Client: Which surface does this minibinder cover? The target is a cupin type-2 domain-containing protein from an unclassified Microbacterium, possibly just one domain of it.

Target: MTTDSSRLIAAGTRDLEEQNPFREGRIAPAKAMDGPGFKLRHLAFDAGVVMREHSAPVPLLLHVASGRVLLRIDDAEHELLPGAVFYIAPKVPHEVEASEPSRLLLTLIG

Starting binder: SEEREKVLRVVEEMAREAERIVEKAGGNPKARKKFKEFMEEYKAVLENPDDEEAYQRALQLYLQIFMAAN

Computed backbone of the complex, before any changes:
């Protein structure tokens, strides 16, 4: 049985903006792709928005596509800039705060 | 005020989107449970837009509905 073929999801941040515009006062979530063994999600944070402490049951890779976020995890704080990649183990609580409009791509594995 | 109007606008938009997400997800019990929790916070914000904790809980629950349904 053949799975999906290769495809372009977004060529850059301009495509990401067109696909998932910022929403006033909140996080705008979007399903970028469901693939074999992974889910790719796009979260667009308006300035000052906090995704309060939560966890995922699967490993995830957090990529910063644009903006600036603070990631709070394991009693530590990380400033993440565009191009940052952070691995979060399953069930590890974390919090994300966007000081300016920011775009995250989350790859959930499994 | 401007801030109260913004809060009401944001939470009403989330409520419409959350209802659509849950309806599209059919009988997904986790999404439906989170939607019920969201509606309680949404109602609290409508009654008092200055209740910052209810507003922040609604923001979080909305995202949880999306993730559970998708």
């Amino acid at each position: 049985m053949t799975t999906d073929s290769s495809r372009l999801i977004a060529a850059g941040t301009r495509d990401l903006e067109e696909q998932n515009p910022f929403r006033e006062g909140r996080i705008a979530p979007a399903k970028a792709m469901d693939g074999p063994g992974f889910k790719l999600r796009h979260l667009a944070f308006d300035a000052g928005v906090v995704m309060r402490e939560h966890s995922a049951p699967v490993p995830l890779l957090l990529h910063v596509a644009s903006g600036r976020v603070l990631l709070r995890i394991d009693d530590a704080e990380h400033e993440l800039l565009p191009g940052a990649v952070f691995y979060i183990a399953p069930k590890v609580p974390h919090e994300v705060e966007a000081s300016e409009p920011s775009r995250l791509l989350l790859t959930l594995i499994g | 005020s401007e801030e109260r109007e913004k809060v009401l606008r944001v939470v009403e938009e989330m409520a419409r989107e959350a209802e659509r997400i849950v309806e599209k997800a059919g009988g997904n019990p986790k999404a439906r449970k989170k939607f019920k929790e969201f509606m309680e916070e949404y109602k609290a914000v409508l009654e008092n837009p200055d209740d910052e904790e209810a507003y922040q809980r609604a923001l979080q629950l909305y995202l949880q509905i999306f993730m559970a349904a998708n």

Consultant: It covers a patch of strands and loops. Binder helix 1 lies along the target's charged loop, R23 to R26. Helix 3 crosses the target's strand residues I27, P29 and M51 and reaches its loop residue R52. Every structure and outcome here is computed, and no affinity is measured. Each mutant is compared with the reference, the best design so far.

Client: What happens with R9Y in helix 1 and M67A in helix 3?

Consultant: The pair gives a large predicted loss. Binder R9 forms a salt bridge with the target's E24, whereas tyrosine finds no steady partner. M67 only grazes the target's L43, while A67 rests against its P57 and V58 in a different binding pose. Neither substitution can be blamed individually.

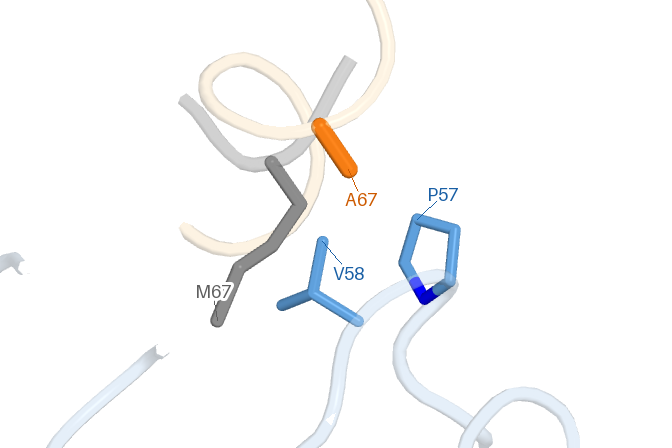
M67A near target P57 and V58, with the old binder laid onto the new pose, the old side chain gray, the new one orange and target residues blue. Each close-up shows one of several predicted models, with close polar atoms joined by dashes; the text follows the consensus of the predictions, so the two can differ.

Client: And R9E alone?

Consultant: The score is essentially unchanged. Glutamate gives up the bridge to the target's E24, but binder K6 forms one instead, and binder Q56 gains a hydrogen bond to the backbone of target V50. The nearby lysine may be compensating.

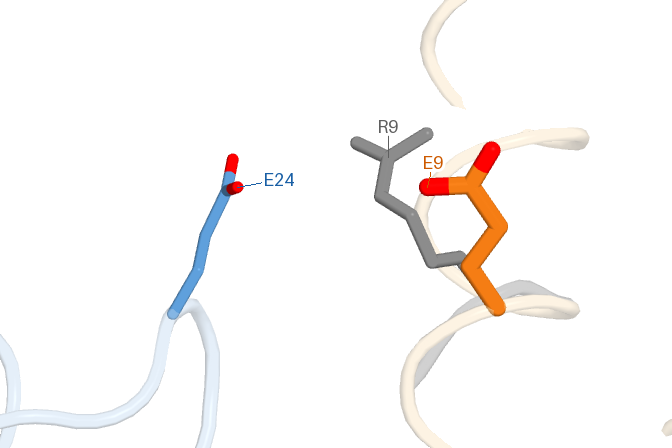
R9E, shown with target E24.

Client: What about a neutral side chain, R9N?

Consultant: Again the prediction is level with the reference. Asparagine makes no lasting contact, and binder K6 once more pairs with the target's E24. R9 appears dispensable, so losing its bridge is unlikely to explain the R9Y, M67A result alone.

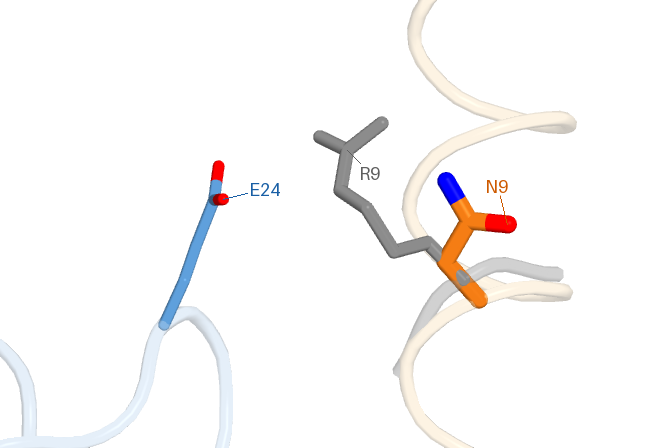
R9N, shown with target E24.

Client: How does L59Q in helix 3 fare?

Consultant: It is predicted to bind more tightly and becomes the reference. Leucine simply leans on the target's R26. Glutamine keeps that contact, adds packing against target I27, and hydrogen bonds to the backbone of target I27 and V50. Binder Y62 also gains a hydrogen bond to R26. The amide probably helps by satisfying backbone groups that leucine cannot.

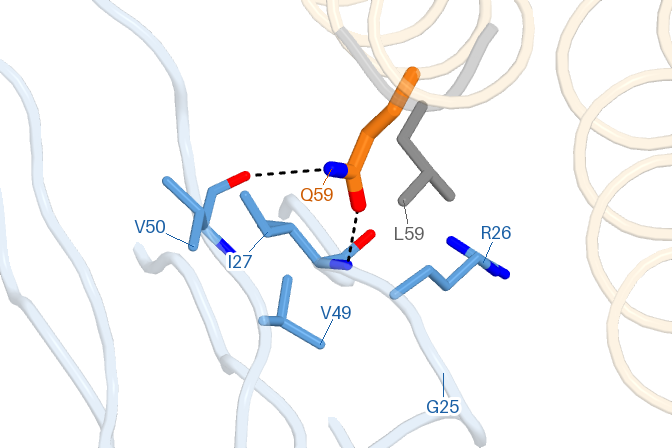
L59Q among target G25, R26, I27, V49 and V50.

Client: With Q59 in place, what does E17A do in helix 1?

Consultant: That mutant is inferior by the score. In the reference, binder E17 forms salt bridges with the target's R23 and R26. Alanine is short and uncharged and engages neither. Binder V10 picks up a contact with target E24, apparently too little to make up for the missing charge.

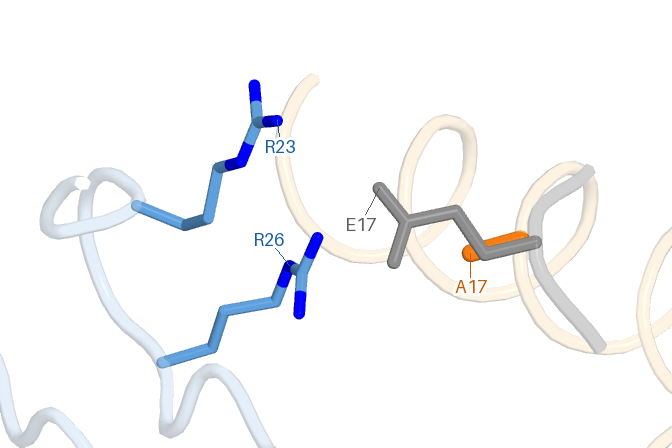
E17A, shown with target R23 and R26.

Client: Suppose Y62F in helix 3 is combined with N70R at the binder's tail.

Consultant: Predicted binding is much weaker. Phenylalanine still sits against the target's P29 but lacks the hydroxyl for hydrogen bonding to its R26. At position 70, packing against target K31 gives way to a backbone hydrogen bond. Binder R9 also loses its bridge to target E24, and binder Q59 its packing on R26. The missing hydroxyl or the added positive charge near a lysine could be responsible.

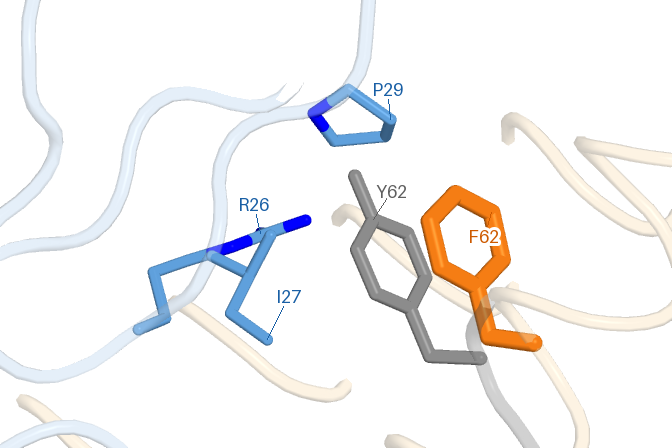
Y62F beside target R26, I27 and P29.

Client: What about K6N and V10K, both in helix 1?

Consultant: Together they are far inferior by the score. Binder K6 touches the target's E24, and asparagine does not hold that contact. V10 nestles against target G25 and R26, while lysine retains only G25. Binder M67 reaches target L108, but binder Q59 loses its bond to the target's V50 backbone and N70 its contact with target K31. A lysine may be unwelcome near R26, though it is not tested alone.

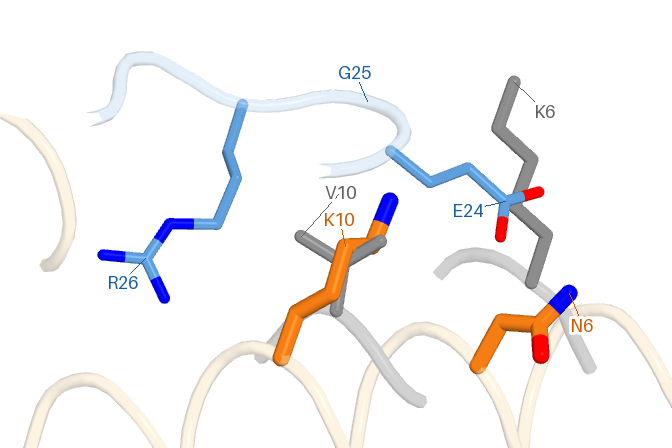
V10K and K6N along target E24, G25 and R26.

Client: And Q60M with F66Q, in helix 3?

Consultant: The predicted loss is large, and the binder cannot be placed with confidence. In the reference, Q60 hydrogen bonds to the backbone of target R52, and F66 covers target P29, A30 and K31. The pair removes both a polar side chain and a broad aromatic face, but without a reliable structure I cannot say which matters more.

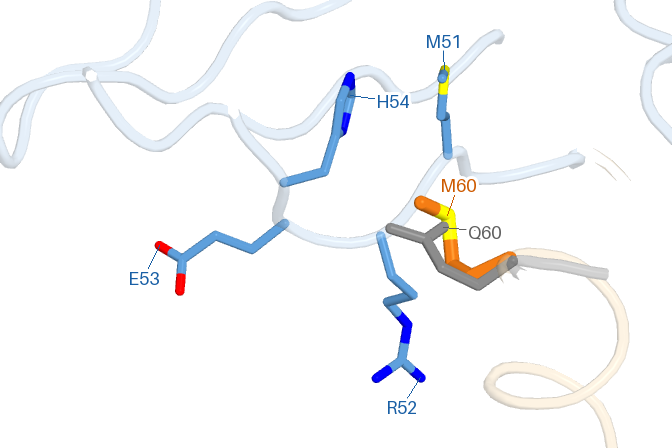
Q60M, shown with target M51, R52, E53 and H54.

Client: What does E13Y do in helix 1?

Consultant: It is predicted to bind much more weakly. Binder E13 forms salt bridges with the target's R23 and R26, while tyrosine keeps only the packing against R26. Binder M14 and E17 lose their hold on R26, and V10 its contact with target G25, although binder M67 gains target L108. Swapping an acid for a bulky ring seems to unsettle the whole grip on this loop.

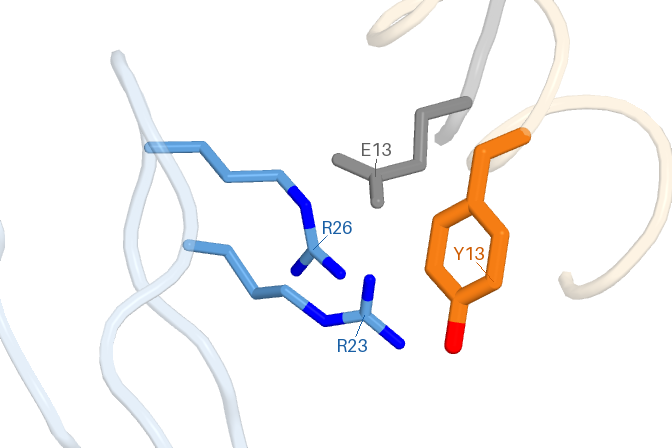
E13Y beside target R23 and R26.

Client: How about Q59M with Q60T?

Consultant: This brings a large predicted loss. Methionine lies against the target's R26, I27 and V49 but makes neither of glutamine's backbone hydrogen bonds. Threonine preserves the bond to the backbone of target R52 and adds packing there, while binder V10 slips off target G25. Losing the amide at 59 is a plausible cause, consistent with L59Q, but Q60T may contribute.

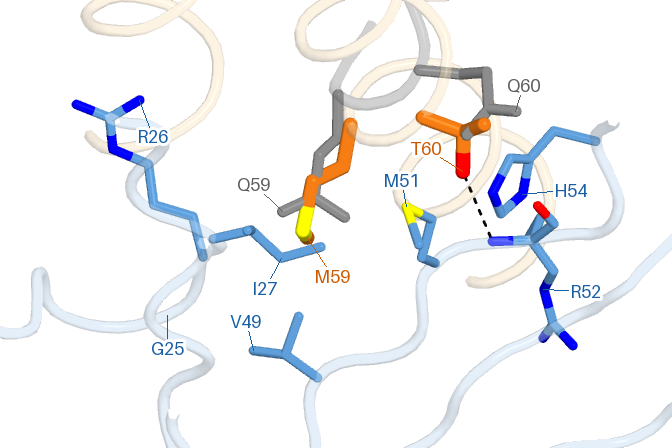
Q59M and Q60T among target G25, R26, I27, V49, M51, R52 and H54.

Client: What if two side chains are shortened, with E17D and Q56N?

Consultant: The score holds about steady. Aspartate maintains the bridges to the target's R23 and R26, and asparagine in helix 3 rests on target R52 as glutamine does. Both positions seem to tolerate a shorter side chain with the same chemistry.

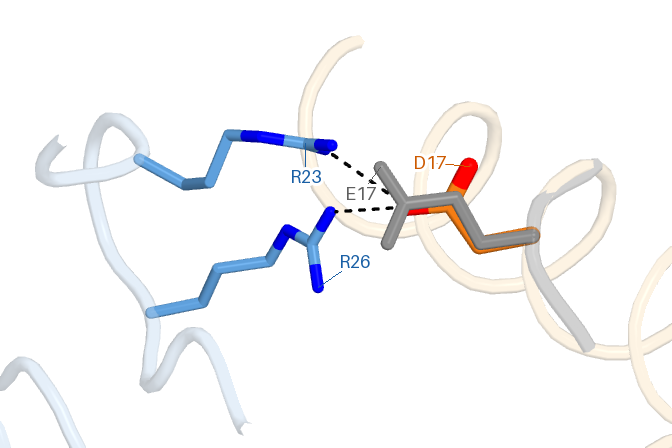
E17D, shown with target R23 and R26.

Client: And E17Q?

Consultant: It is far inferior by the score. Glutamine has nearly glutamate's shape but no charge, and it holds neither target arginine. Binder Y62 loses its bond to target R26 and V10 its contact with target G25, though binder K6 gains a bridge to target E24. Taken with alanine and aspartate, this suggests charge matters more than length here. The contacts do not clearly explain why glutamine fares worse than alanine.

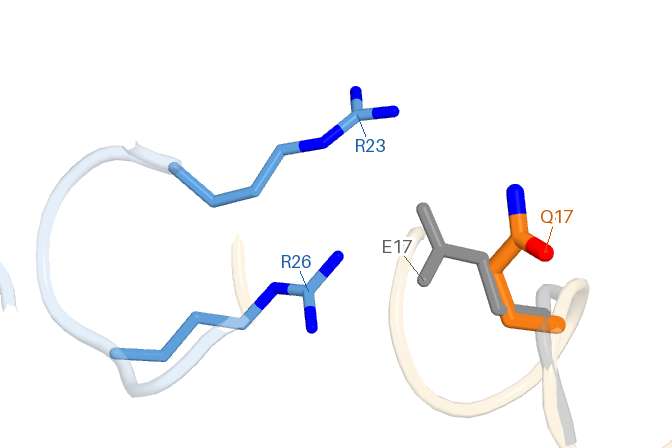
E17Q, shown with target R23 and R26.

Client: What follows from reversing a charge in helix 3, with E53K?

Consultant: There is no appreciable predicted change. The binder's bridge to target R52 disappears, and lysine finds no steady partner. Binder Q59 trades its contacts with target I27 and V50 for a hydrogen bond to the G25 backbone, while binder V10 and Y62 gain packing on target E24 and R26, respectively. This bridge looks optional, and Q59 seems able to switch partners.

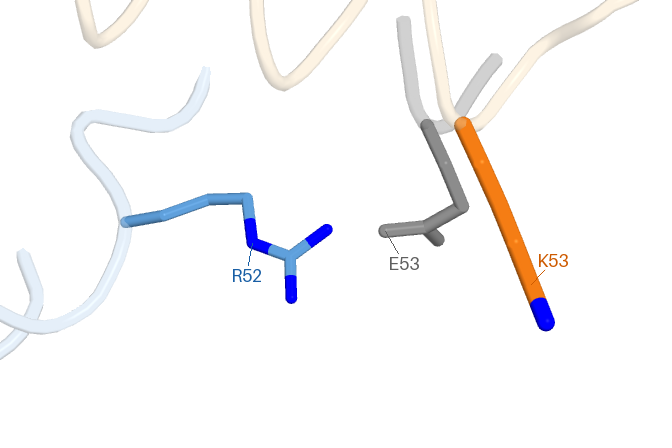
E53K, shown with target R52.

Client: What about E13M together with Y62F?

Consultant: They give a large predicted loss, and no trustworthy binding pose emerges. The pair removes the carboxylate that bridges the target's R23 and R26 and the hydroxyl that bonds to R26. That fits a need for polar partners around R26, but does not establish the hydroxyl's own contribution.

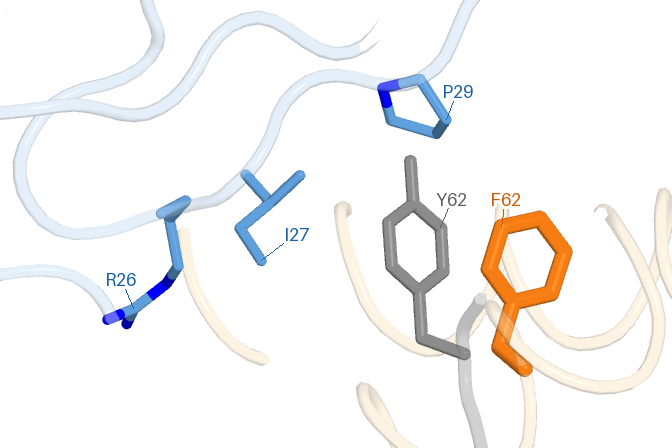
Y62F, shown with target R26, I27 and P29.

Client: And M14I in helix 1 with L63I in helix 3?

Consultant: This mutant is superior by the score, so both substitutions enter the reference. Each isoleucine keeps its predecessor's partners: target R26 for position 14, and target I27, P29 and M51 for position 63. Binder Q59 gains a bond to the target's G25 backbone and drops the one to I27, Y62 adds packing on R26, and N70 makes a backbone hydrogen bond to target K39. Binder E17 loses its bridge to R26, and Y55 its bond to G25. The beta-branched side chains may fit more snugly, but these mixed changes give no clear explanation, and neither substitution can take sole credit.

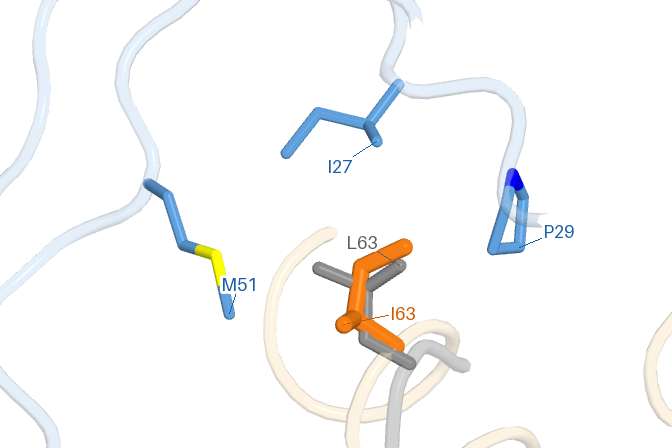
L63I against target I27, P29 and M51.

Client: On that reference, what do E53R and F66M do?

Consultant: The mutant is predicted to bind far more weakly. Arginine gives up the bridge to target R52. Methionine touches the same target residues as phenylalanine: P29, A30, K31 and R41. Binder E17 regains its bridge to target R26, but E13 loses packing there and N70 loses its bond to target K39. Since E53K is tolerated on the earlier reference, I suspect the missing ring, although arginine could behave differently from lysine.

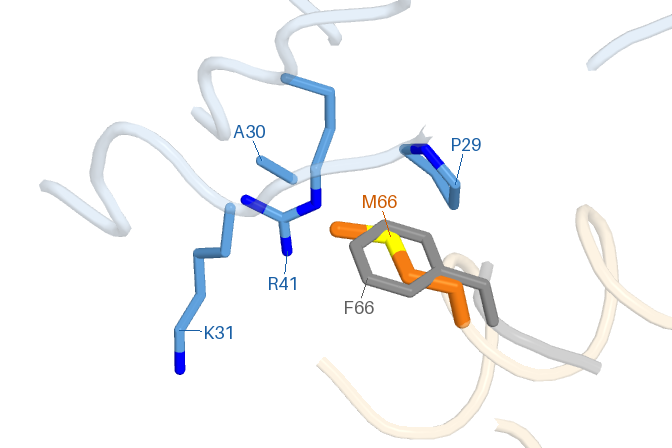
F66M against target P29, A30, K31 and R41.

Client: Which design comes out best overall?

Consultant: The one carrying L59Q, M14I and L63I. It shows a large predicted gain over the start, with a confidently modelled interface.

Final binder: SEEREKVLRVVEEIAREAERIVEKAGGNPKARKKFKEFMEEYKAVLENPDDEEAYQRAQQLYIQIFMAAN

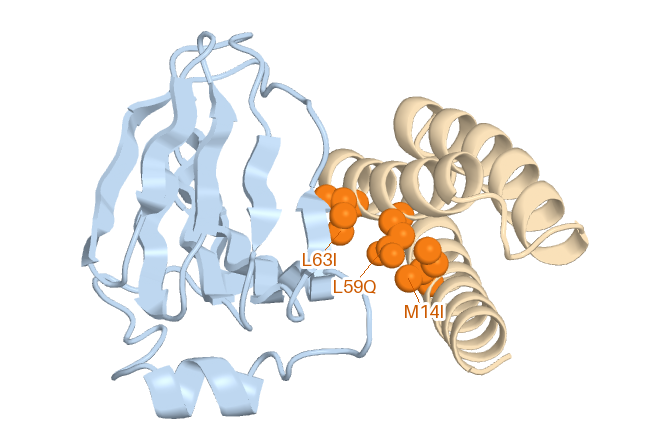
The final complex, with the target pale blue, the binder pale orange and side chains that differ from the start as orange spheres.

Client: So what does this target want from a binder?

Consultant: The predictions favor surrounding the target's R26 with an acid at binder position 13, nonpolar packing from V10 and I14, and probably the hydroxyl of Y62. They also favor an acid at 17, although its bridges are absent from the final model. Along helix 3, they favor glutamine at 59 and a polar side chain at 60 to meet the target's backbone, with isoleucine at 63 and probably an aromatic ring at 66 covering the strand around target P29. Evidence for 10, 14, 60, 62, 63 and 66 comes only from paired substitutions.

The salt bridges from binder positions 9 and 53 appear individually expendable. The predictions argue most directly against removing the negative charge at 13 or 17 and against leucine in place of glutamine at 59, and more tentatively against placing a lysine near the target's R26.